Scientist: The target is an HTH merR-type domain-containing protein from Chloroflexota, possibly just one domain of it.

Target sequence: MSARKPNENQDRPTSNMLTTGEVARIFQVSTSTVSRWSKQGILKAQVSPRGARRFRREDVAVLYLDKAIQKYLKGKAK

Starting minibinder: GEEEEEAELLEIILRIIAEESGSPEVERTLEEAAREARRAGSGAEARRAVKEALRRALKEIDPSEHPGVVLVAEVLIEILEEEEQ

Structure prediction before any mutation:
Amino acid sequence: MSARKPNENQDRPTSNMLTTGEVARIFQVSTSTVSRWSKQGILKAQVSPRGARRFRREDVAVLYLDKAIQKYLKGKAK
Amino acid sequence: GEEEEEAELLEIILRIIAEESGSPEVERTLEEAAREARRAGSGAEARRAVKEALRRALKEIDPSEHPGVVLVAEVLIEILEEEEQ
Repeated sequence: MSARKPNENQDRPTSNMLTTGEVARIFQVSTSTVSRWSKQGILKAQVSPRGARRFRREDVAVLYLDKAIQKYLKGKAK
Repeated sequence: GEEEEEAELLEIILRIIAEESGSPEVERTLEEAAREARRAGSGAEARRAVKEALRRALKEIDPSEHPGVVLVAEVLIEILEEEEQ
């Protein structure tokens, strides 16, 4: 009997965090690419209590939008 | 001005969401919202129109097919809700 919900994602109660795999799916890239972005400072990572990298939904959304806007503006500026 | 630049940025964001959704219905919904926002009598009315249109559009977008578009739309809705508070 569990007084708490001891699920696999216990880092979720108060944050909008994404895993490396979820970010990779959003951008349709490999998890290795997402890890490189983190090491390069392109996308900030936070380390969970278990040592896994996590990414704020807002930061991921901003990166996605920035890439999409730049693509749109290049098409418009021709 | 700065208000015109913000409105143009929002319009670009809505257009990106519409185009990447691949849905003519989402495109129509978001284009109408962008026009309504530009003609709104106040910024609050404009943001409300955009937020409601994004909620309708999200019902038409499959998150397994377009996870980045869904994420952007959801985050934008959250930002617009916080500005109303």

Every structure and binding effect discussed here is a computational prediction, not a measurement.

What does the first step, G68M+L71W in the binder's helix 4, do?

Colleague: It is far inferior to the starting design by the score. Gly68 only grazes the target's Ile26 and Tyr64, while Leu71 rests on target Arg57, Val60 and Ala61. With both enlarged, no reliable pose emerges, so neither change can be singled out yet.

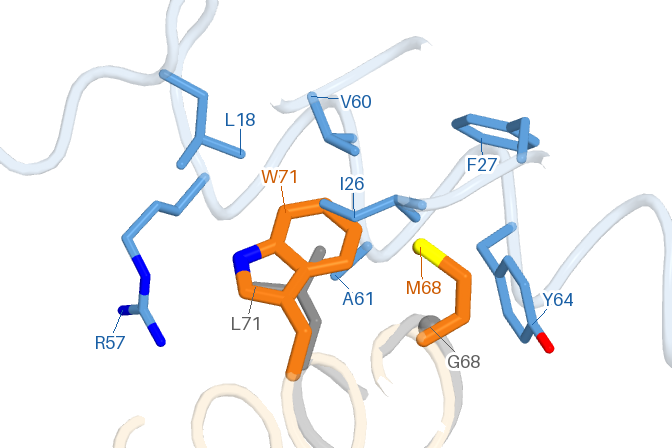
G68M+L71W overlaid on the parent's pose, with old side chains gray, new ones orange and target residues, including Ile26, Arg57 and Tyr64, blue. Each close-up shows one of several predicted models, with close polar atoms joined by dashes; some don't hold up in repeat predictions, and the text doesn't count them.

Scientist: Back on the starting design as parent, what about E20I in helix 1?

Colleague: The two are level by the score. Glu20's hydrogen bond to target Tyr64 gives way to a glancing touch, while binder Glu19 picks up target Tyr72 and binder Leu71 reaches target Ile26. That bond appears dispensable.

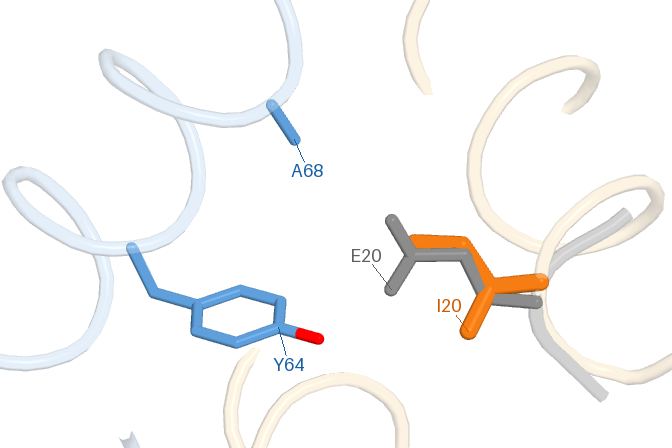
E20I beside target Tyr64 and Ala68.

Scientist: And G68P?

Colleague: That is inferior by the score. Proline sits against the target's Ile26 and Tyr64, but binder Pro67 loses target Ile26 and binder Val72 loses target Ala61. Filling the space beside glycine may push its neighbours out of place.

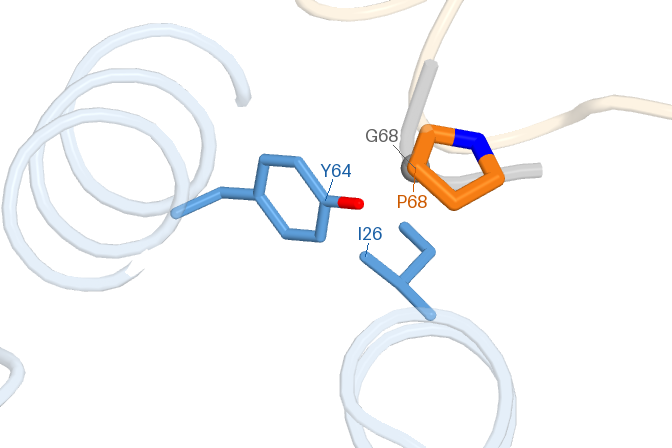
G68P with target Ile26 and Tyr64.

Scientist: How does G68P+E78R fare?

Colleague: By the score, it is far inferior to the parent. Proline brings the same losses, and position 78 trades its salt bridge with target Arg57 for one with target Glu58. The drop exceeds that of proline alone, suggesting an added cost from placing a positive charge near Arg57.

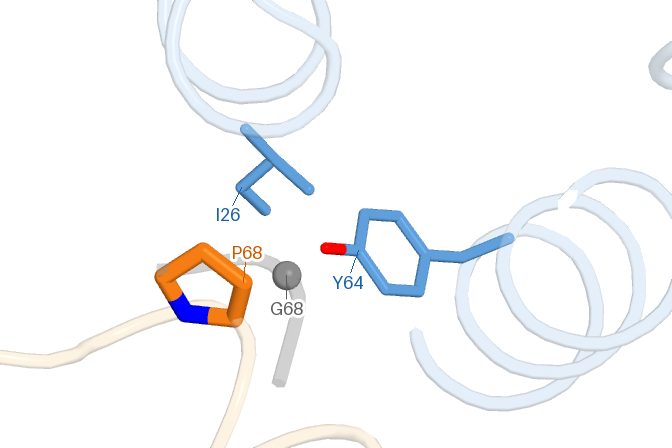
The G68P change of this pair, near target Ile26 and Tyr64.

Scientist: What happens with I16K in helix 1?

Colleague: The variant is far inferior by the score. Ile16 nestles against the target's Ala68, Ile69 and Tyr72, whereas lysine keeps only Ile69. A long, charged side chain probably suits this hydrophobic patch poorly.

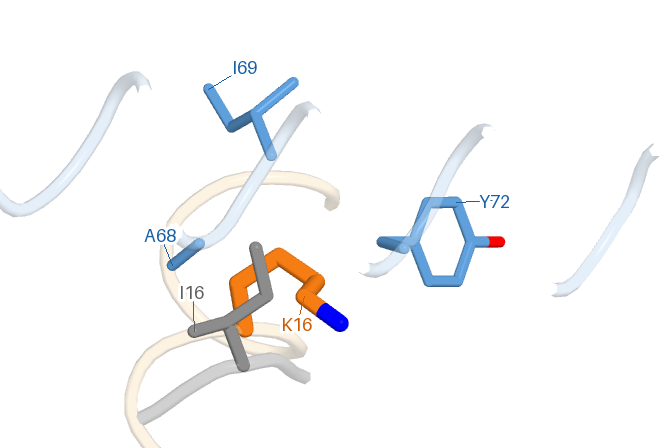
I16K facing target Ala68, Ile69 and Tyr72.

Scientist: And G68W+V72T?

Colleague: Far inferior by the score. The complex has no dependable pose. In the parent, Val72 lies on target Ala61, Tyr64 and Leu65. Threonine's hydroxyl could be unwelcome there, or tryptophan could overcrowd the glycine site, but this pair cannot tell us which.

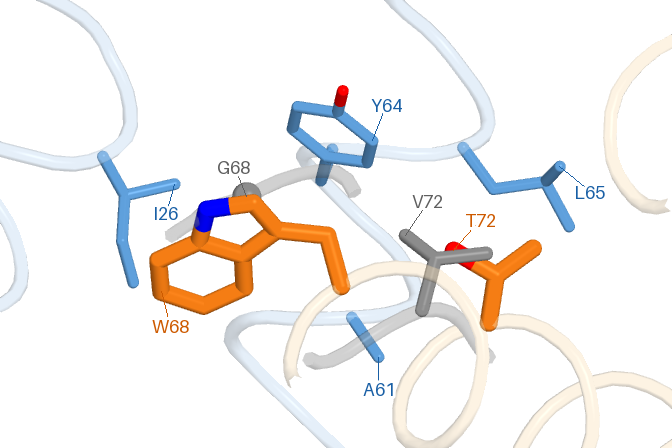
G68W+V72T with target Ile26, Ala61, Tyr64 and Leu65.

Scientist: What about V75W, further along helix 4?

Colleague: It is comparable to the parent by the score. Valine touches target Arg57 and Ala61, while tryptophan spreads across target Glu58, Ala61, Val62 and Leu65, and binder Val72 loses its contact with Ala61. There seems to be room for a large ring, but no reward.

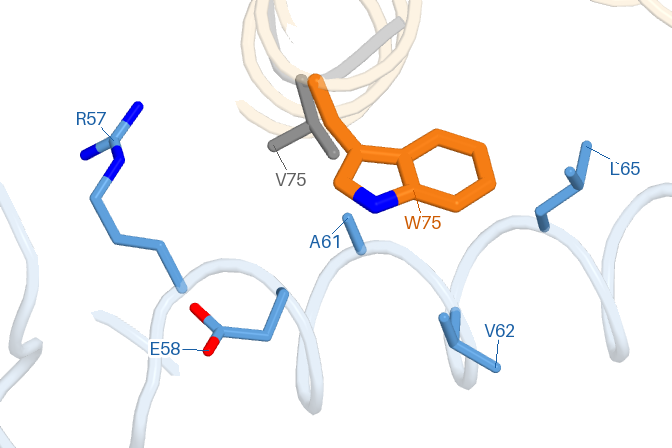
V75W among target Arg57, Glu58, Ala61, Val62 and Leu65.

Scientist: Where does I12V+E20V land?

Colleague: About even by the score. The shortened residue 12 lets go of target Tyr72, and residue 20 exchanges its hydrogen bond for packing on target Ala68 and Lys71. Binder Ile17 replaces Val72 against target Leu65, and binder Glu19 meets Tyr72. These gains and losses may cancel.

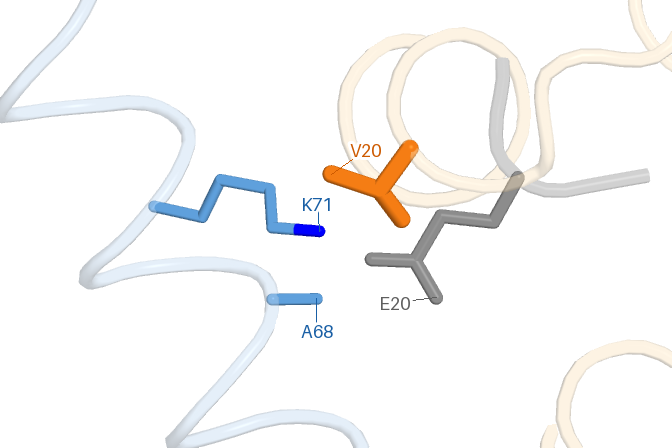
E20V near target Ala68 and Lys71, with the old binder overlaid on the new pose.

Scientist: What does G68S do?

Colleague: Serine is inferior by the score. It goes beyond glycine's light touch to hydrogen-bond with target Tyr64, yet binder Pro67 and Val72 lose the same contacts as with proline. Even a small side chain seems to disturb the fit here.

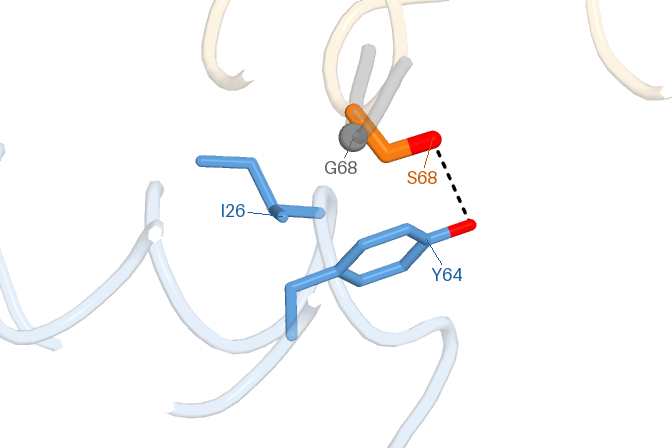
G68S with target Ile26 and Tyr64.

Scientist: And L71W by itself?

Colleague: It roughly ties with the parent by the score. Tryptophan keeps leucine's three partners and adds target Leu18 and Ile26. Binder Pro67 shifts from Ile26 to target Arg25 and Gln28, binder Ile12 leaves target Tyr72, and binder Glu20 switches from target Tyr64 to Lys71. Since the ring is tolerated, the first step's loss points to G68M, alone or in combination.

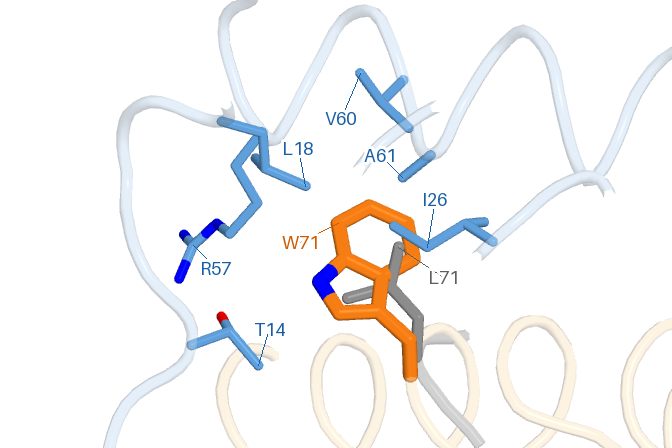
L71W among target Leu18, Ile26, Arg57, Val60 and Ala61, with the old binder overlaid on the new pose.

Scientist: How about P67K+E74K?

Colleague: The score puts that pair far below the parent. Lys67 still meets target Ile26, as proline does, but Lys74 merely brushes target Arg57, where glutamate forms a salt bridge. Charge repulsion is plausible, although losing proline's rigidity could also matter.

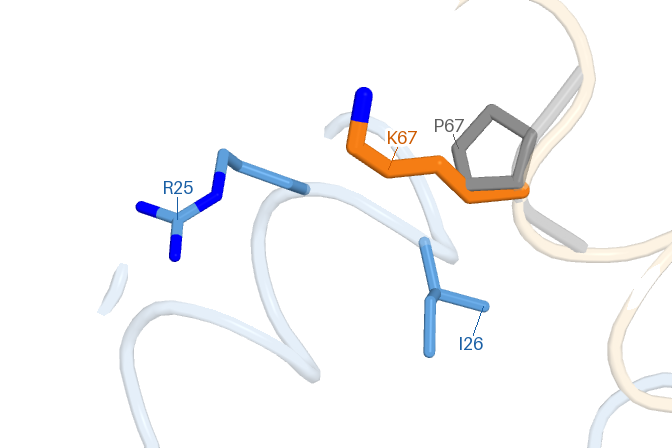
P67K beside target Arg25 and Ile26.

Scientist: And E78Q?

Colleague: Essentially unchanged by the score. The salt bridge to target Arg57 disappears, and glutamine finds no lasting partner. A neutral residue seems acceptable, perhaps because binder Glu74 still pairs with that arginine.

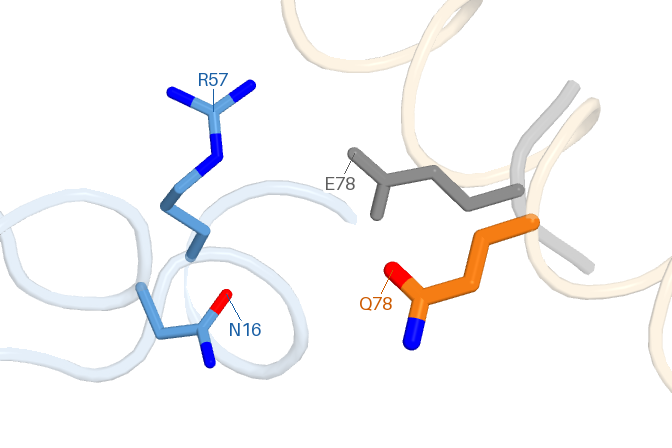
E78Q near target Asn16 and Arg57.

Scientist: What comes of V69Y?

Colleague: It proves inferior by the score. Valine only skims target Tyr64, while tyrosine presses against it, and binder Glu20 loses its hydrogen bond there. Earlier steps give up that bond without penalty, so crowding by the ring is a likelier cause.

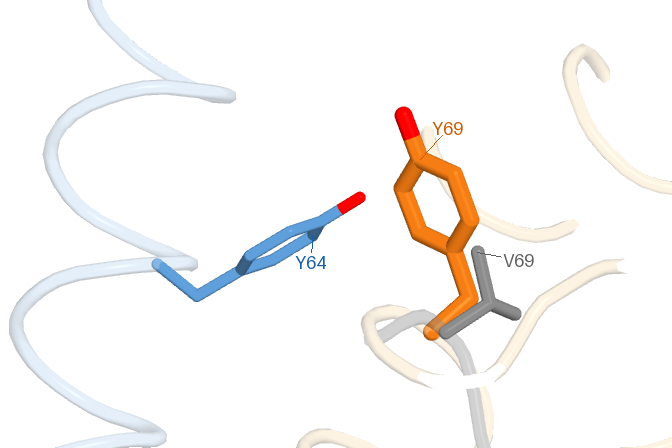
V69Y beside target Tyr64.

Scientist: What about G1S+V26A, at the binder's N-terminus and in helix 2?

Colleague: This pair is superior by the score and becomes the new parent. Neither position has a steady hold on the target before or after, so contacts don't explain the gain. Alanine might favor the binder's helical fold, but neither change is tested alone.

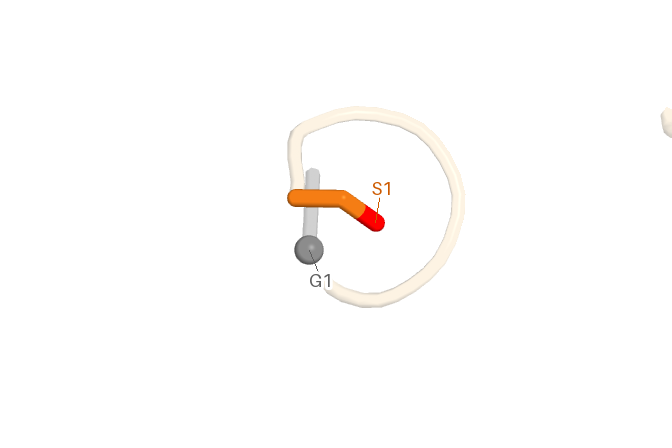
G1S, with no target residue close enough to be drawn.

Scientist: On that parent, how does I13L+G68Y do?

Colleague: It comes out far inferior by the score. Ile13 normally leans on target Leu65, but the variant yields no trustworthy pose. Every design with a bulky residue at binder position 68 behaves this way, which casts suspicion on tyrosine without clearing leucine.

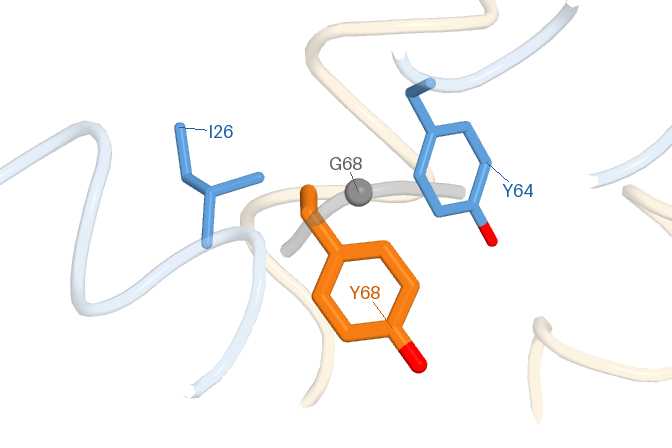
G68Y with target Ile26 and Tyr64.

Scientist: And I16A?

Colleague: Alanine is superior by the score, so it is kept. It retains all three of isoleucine's target partners, Ala68, Ile69 and Tyr72. Binder Ile12 gains target Ile69, binder Arg15 gains Tyr72, and binder Glu20 trades its hydrogen bond with target Tyr64 for a salt bridge with target Lys71. Binder Val75 loses target Arg57. A small nonpolar side chain may let helix 1 settle closer, which would also fit the poor result with lysine.

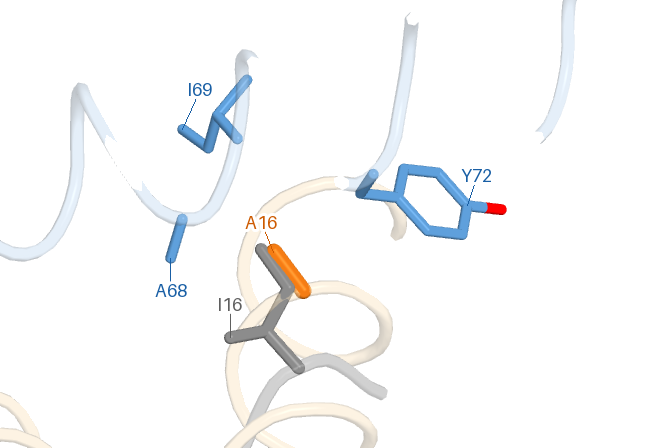
I16A against target Ala68, Ile69 and Tyr72.

Scientist: Which design is best overall?

Colleague: The one carrying G1S+V26A+I16A. It is far superior to the start by the score, and its interface is predicted with confidence.

Final sequence: SEEEEEAELLEIILRAIAEESGSPEAERTLEEAAREARRAGSGAEARRAVKEALRRALKEIDPSEHPGVVLVAEVLIEILEEEEQ

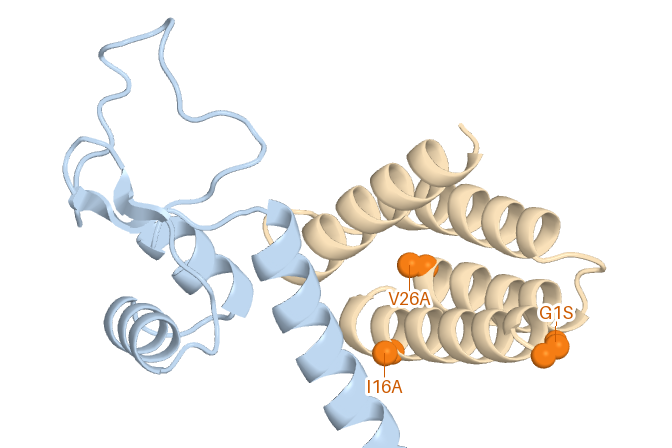
The final complex, with the target pale blue, the binder pale orange and side chains that differ from the start as orange spheres.

Scientist: So what does this target want from a binder?

Colleague: The predictions favor two helices laid against its largely hydrophobic surface from Arg57 to Tyr72. On binder helix 1, Ile12, Ile13, Arg15, Ala16 and Glu19 cover target Leu65, Ala68, Ile69 and Tyr72, with position 16 best kept small and nonpolar. On binder helix 4, nonpolar residues at 71, 72 and 75 surround target Ala61, and Pro67 meets target Ile26. Binder Glu74 and Glu78 complement target Arg57, though 78 can be neutral.

They also favor keeping glycine at binder position 68, and avoiding a bulky ring at 69, lysine at 16 and, less certainly, positive charges facing target Arg57. Tryptophan at 71 or 75 and hydrophobic residues at 20 are tolerated, but bring no predicted gain in binding.